# Substitutions in a minibinder against a peptidoglycan metalloendopeptidase

The target is a peptidoglycan DD-metalloendopeptidase family protein from an Actinomycetes bacterium, possibly a single domain of it. The site has two parts: a largely hydrophobic helical stretch at the N-terminus, and a patch of strands and loops bearing aromatic and basic side chains.

Target sequence: MPQGVLMLKLLTTFLLLIQAMTEPLKPPEIWATPIPDFDSQHSWDYYLPATEYGAGHRGIDLFVSPGQELRAPFDAVVSFSGKVVDRNLITLRSLTGYKASFEVVCTDLTEGDWVSEGQVFGQACKGDTGYHEHCQNCVHFSVRSPYGYLNPLLFVGKLKPSQLVS

Starting binder, 79 residues in four helices: SKREEFIRDLRRLKKEADYRLEPEDAEHMKKLLDELIDDANNEDDYLERANDKVAAAALKGQLTVQSVTDLYSIMFKMA

All structures and changes in binding here come from computation, not measurement. Each mutant is compared with the parent sequence, meaning the best design up to that point.

## R20→M

Binder R20, in helix 1, only grazes target E52 and Y53. The R20→M mutant looks like neither a better nor a worse binder than the parent sequence in the prediction. Methionine makes no lasting contact, suggesting that the arginine side chain contributes little.

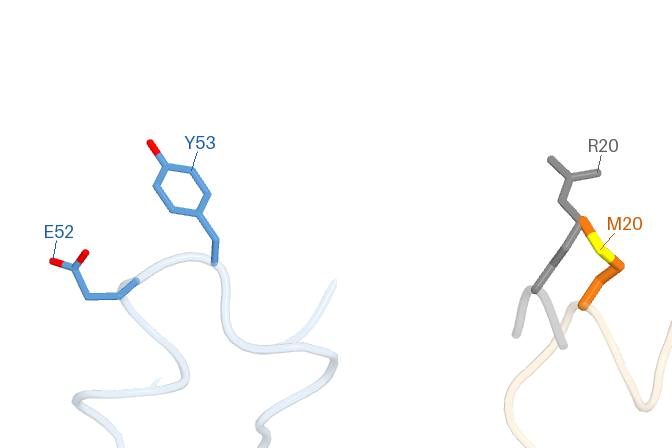
R20→M near target E52 and Y53, with the old side chain gray, the new one orange and target residues blue. In every panel, a dashed line is a polar contact in that particular model; the text follows the consensus of the predictions, so the two can differ.

## Q62→H

Binder Q62 lies in the loop before helix 4, without steady target contact. With histidine here, the binder is expected to bind just as strongly. The ring merely brushes target E111, probably too lightly to matter.

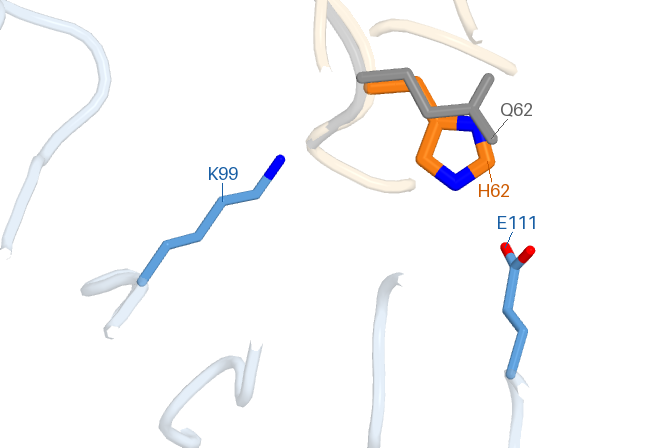
Q62→H with target K99 and E111.

## E22→S + E48→L

Binder loop residue E22 packs against target R58 and Y149 and forms a salt bridge with R58. Binder E48, in helix 3, pairs with target K9. The predicted verdict on this mutant: no gain, no loss.

Serine hydrogen-bonds to target R144 and, through the backbone, to Y149, while leucine lies against target M1, L6 and K9. These contacts may offset the lost salt bridges, or one substitution may mask the other.

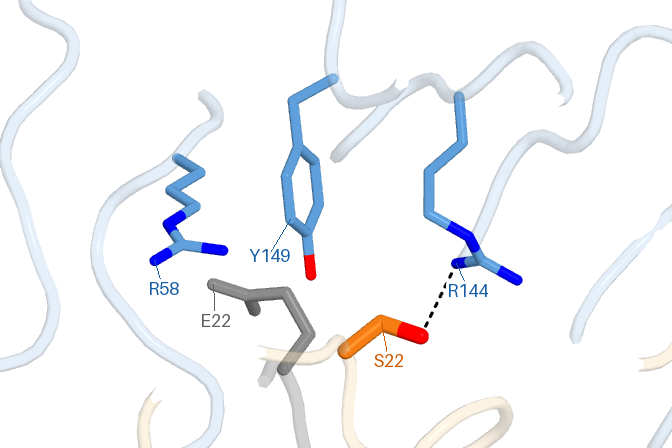
E22→S with target R58, R144 and Y149.

## F76→L

Binder F76, in helix 4, rests on target M7, L10, L11 and F14. For F76→L, the model expects binding to hold. Leucine keeps only L10 and L11, but binder T69 now meets target F14, perhaps compensating for the smaller side chain.

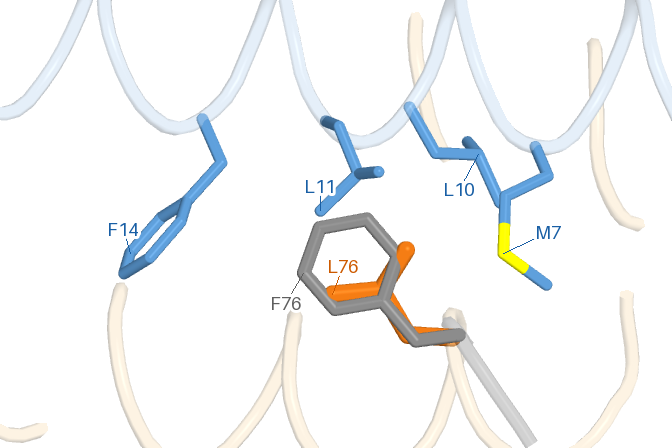
F76→L with target M7, L10, L11 and F14.

## E48→Q

This substitution removes the charge that binder E48 offers to target K9. Predicted affinity stays put. Glutamine hydrogen-bonds to the same lysine, so the salt bridge appears dispensable.

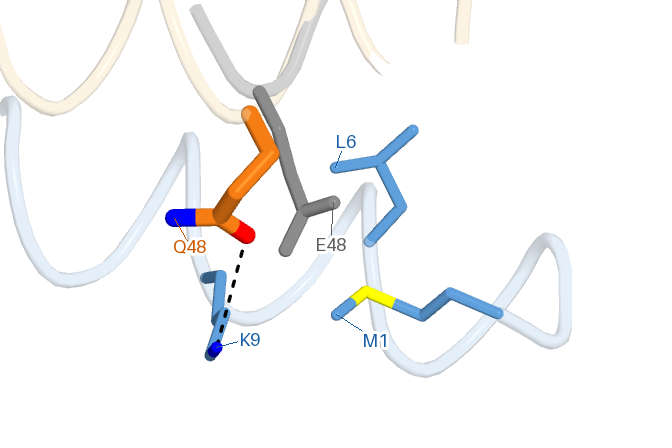
E48→Q with target M1, L6 and K9.

## R20→I

Binder R20, at the fringe of target E52 and Y53, now becomes a branched hydrophobic residue. The upshot is that modelled binding is about the same. Position 20 gains a backbone hydrogen bond to target Y53, which needs no particular side chain.

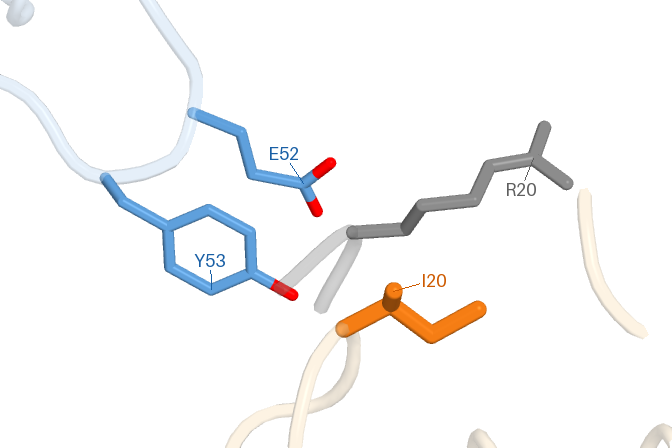
R20→I with target E52 and Y53.

## E24→K

Binder E24, in helix 2, packs against target F80 and T91, hydrogen-bonds to T91 and forms a salt bridge with R144. The E24→K mutant looks like a worse binder than the parent sequence in the prediction, and is dropped.

It cannot be placed on the target reliably, so its contacts are unknown. A plausible cause is repulsion between the new lysine and target K99 and R144.

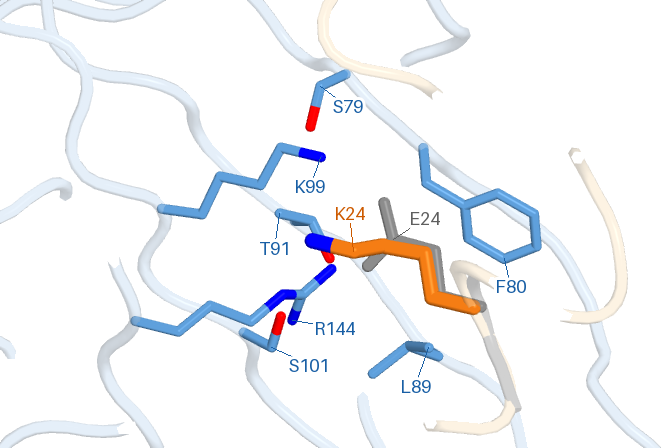
E24→K laid onto the parent's pose, with target residues including F80, T91, K99 and R144.

## Y19→L

Binder Y19, in helix 1, leans on target Y53. If it becomes leucine, binding is predicted to be just as strong. Leucine loses that contact, while binder D25 gains a salt bridge with target K99. The aromatic pairing seems optional.

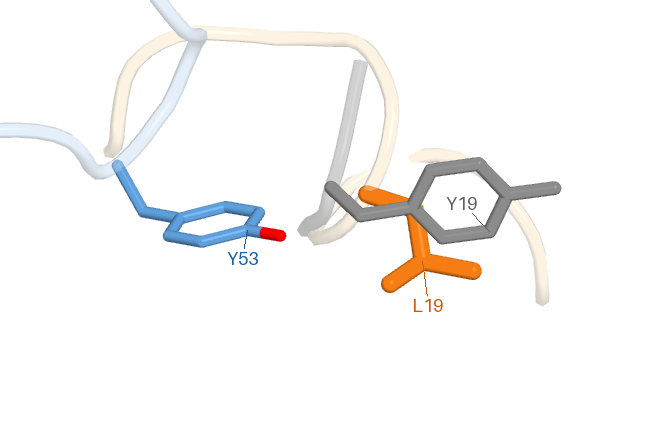
Y19→L with target Y53.

## D25→Y + V65→F

Binder D25, in helix 2, forms a salt bridge with target R144, and binder V65, in helix 4, touches target M21. The computed verdict: weaker binding, so the pair is dropped.

Tyrosine only skims target K99, R144 and S145, whereas phenylalanine spreads over target I18, M21 and T22. Losing an acid beside basic residues is a likely cost, but the bulkier residue at 65 could also be responsible.

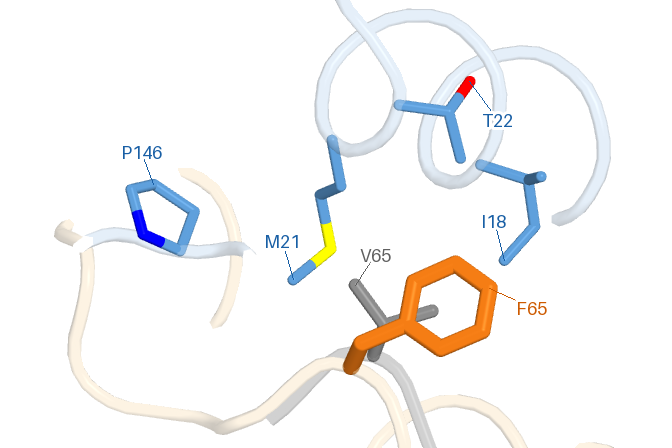
V65→F with target I18, M21, T22 and P146.

## E24→W

Binder E24, partner of target F80, T91 and R144, is exchanged for a large neutral ring. The model expects binding to hold.

Tryptophan lies against target T91, S101, R144 and Y149, and binder G61 and T64 gain contacts with R144. Packing can apparently replace the salt bridge, which suggests that lysine suffers from its positive charge more than from the missing acid.

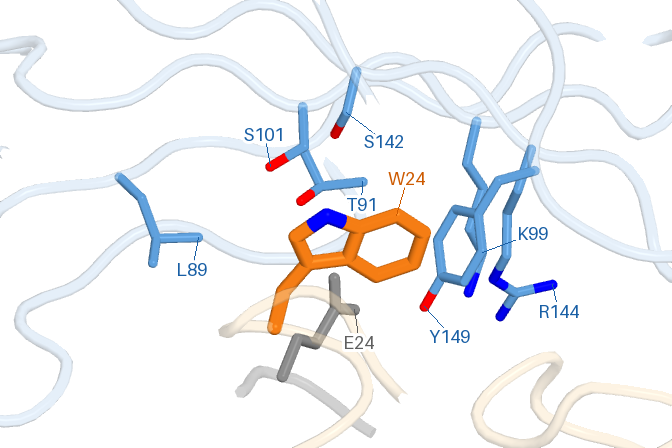
E24→W with target residues including T91, S101, R144 and Y149.

## Y19→F + F76→M

Binder Y19 touches target Y53, and binder F76 covers target M7, L10, L11 and F14. With both substitutions, affinity will probably stay put, according to the model.

Phenylalanine makes no steady contact, while methionine retains the partners of F76. Together with the leucine mutant, this suggests that position 76 needs no aromatic ring.

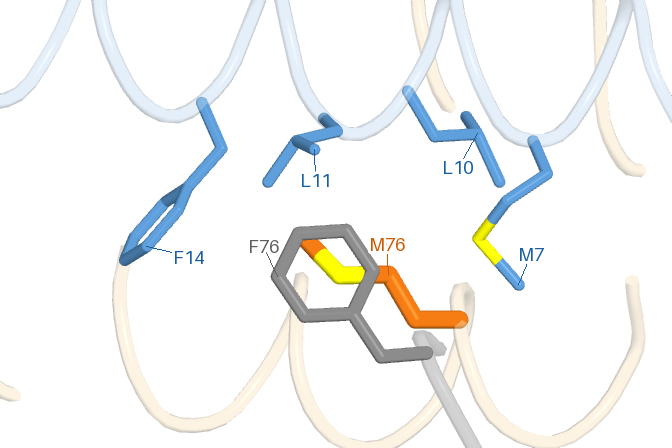
F76→M with target M7, L10, L11 and F14.

## E27→Y + L59→K

Binder E27, in helix 2, has no steady target contact, while binder L59, in helix 3, packs against target L17. The upshot for this mutant is better predicted binding, and it becomes the parent sequence.

Tyrosine settles onto target F80 and V84, and lysine still reaches L17, presumably through its aliphatic stem. Binder E24 also gains target L89, and binder V65 gains target P146. Covering a hydrophobic patch with a ring is an attractive explanation, but neither substitution is tested alone.

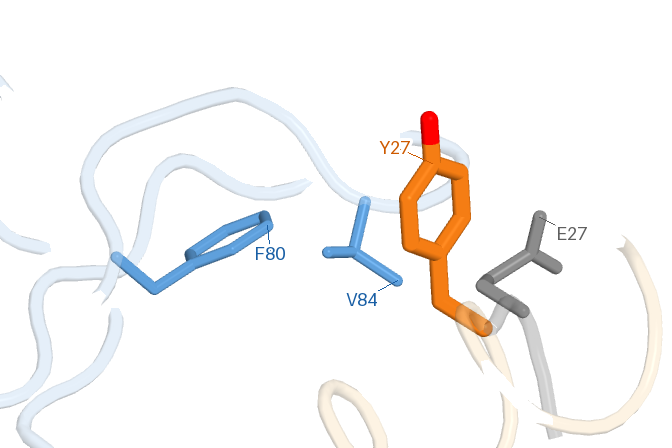
E27→Y with target F80 and V84.

## Y19→F + A55→V

In the new parent, binder Y19 makes a backbone hydrogen bond to target R58, and binder A55, in helix 3, sits against target L17. This mutant looks neither better nor worse in predicted binding.

Phenylalanine preserves the backbone bond. Valine only grazes target T13 and L17, and binder K59 and Y72 lose L17 as binder V68 picks it up. The packing seems to be redistributed without net benefit.

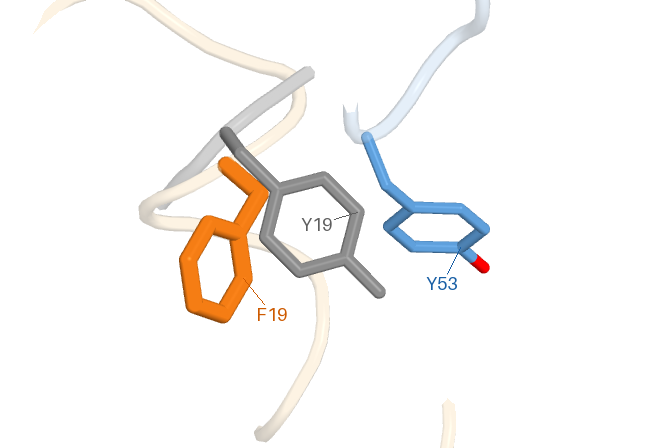
Y19→F with target Y53.

## S67→D

Binder S67, in helix 4, has no steady target contact. If it becomes aspartate, the binder is predicted to bind more strongly, so this substitution is carried forward.

Aspartate makes no steady contact either, although nearby binder T64 and V65 gain target P146 and Y147, respectively. An acid near a helix's N-terminus can stabilize it, but the contacts do not establish the cause.

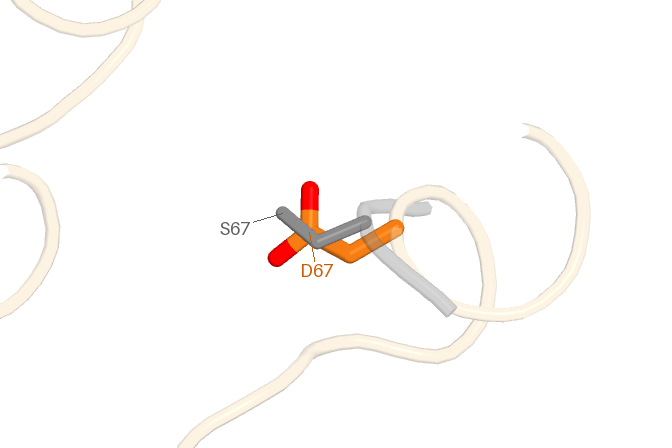
S67→D, with no target residue close enough to draw.

## Y46→F

Binder Y46, in helix 3, likewise lacks steady target contact. The predicted verdict on Y46→F: better binding, so it joins the parent sequence.

Phenylalanine also stays off the target. Elsewhere, binder E24 switches its salt bridge from target R144 to K99, binder G61 and T64 engage R144, and binder M75 leaves target L10. Removing the hydroxyl may adjust the binder's own packing, but no direct contact explains the gain.

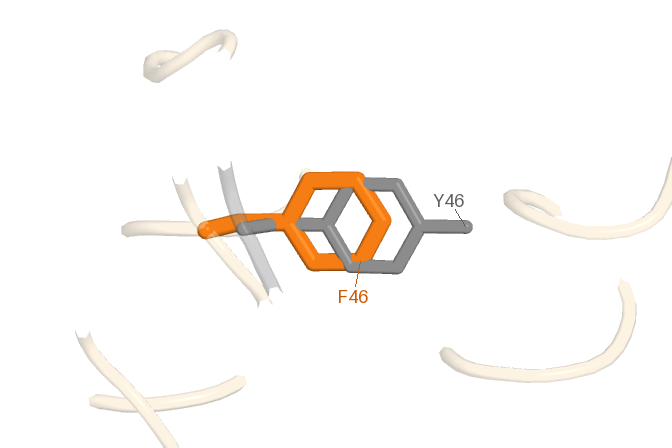
Y46→F, with no target residue close enough to draw.

## E22→S

In this parent, binder E22 packs against target R58, S142 and Y149, hydrogen-bonds to H140, and makes a backbone hydrogen bond to Y149. For E22→S, the model expects binding to fall sharply, and the mutant is dropped.

Serine keeps only Y149. Binder R20 also loses its backbone bond to target R58, and binder G61 and T64 let go of target R144. Serine is probably too short to anchor this loop. It is tolerated in the earlier pair with E48→L, but there the parent lacks the H140 bond and leucine may compensate.

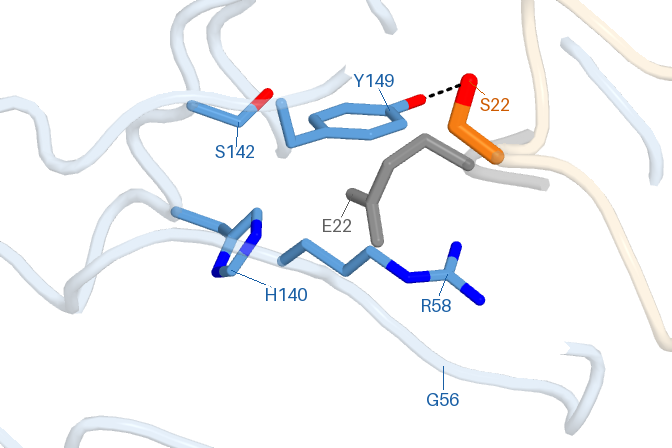
E22→S with target residues including R58, H140, S142 and Y149.

## The resulting design

The best design carries E27→Y + Y46→F + L59→K + S67→D. It is predicted to bind far better than the starting binder, and its interface is modelled with confidence.

Final sequence: SKREEFIRDLRRLKKEADYRLEPEDAYHMKKLLDELIDDANNEDDFLERANDKVAAAAKKGQLTVQDVTDLYSIMFKMA

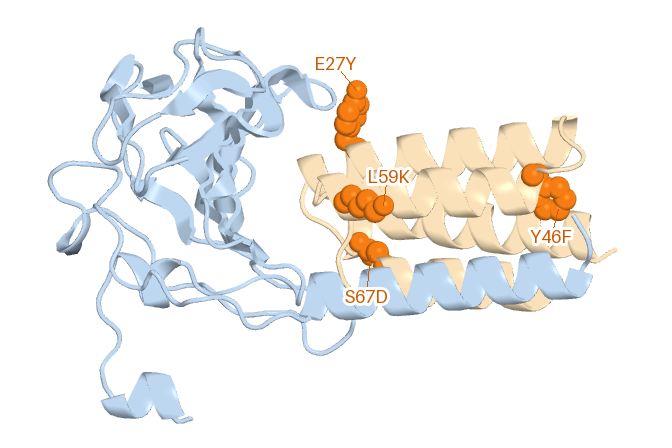
The final complex, with the target pale blue, the binder pale orange and the substituted side chains as orange spheres.

## What this target wants

On the strands and loops, the predictions favor glutamate at binder 22, reaching target H140, and acids at 24 and 25, facing target K99 and R144. Tryptophan is also tolerated at 24. Tyrosine at 27, kept together with lysine at 59, covers target F80 and V84.

Along the target's hydrophobic helical stretch, the favored design presents binder L47, A55, A58, V65, V68, Y72 and F76, with N51 hydrogen-bonding to target T13. Leucine or methionine also serves at 76, and positions 19, 20, 48 and 62 accept the alternatives tried. Away from direct contact, phenylalanine at 46 and aspartate at 67 are preferred.

The predictions argue against lysine at 24, serine at 22 in the final interface, and the combination D25→Y + V65→F.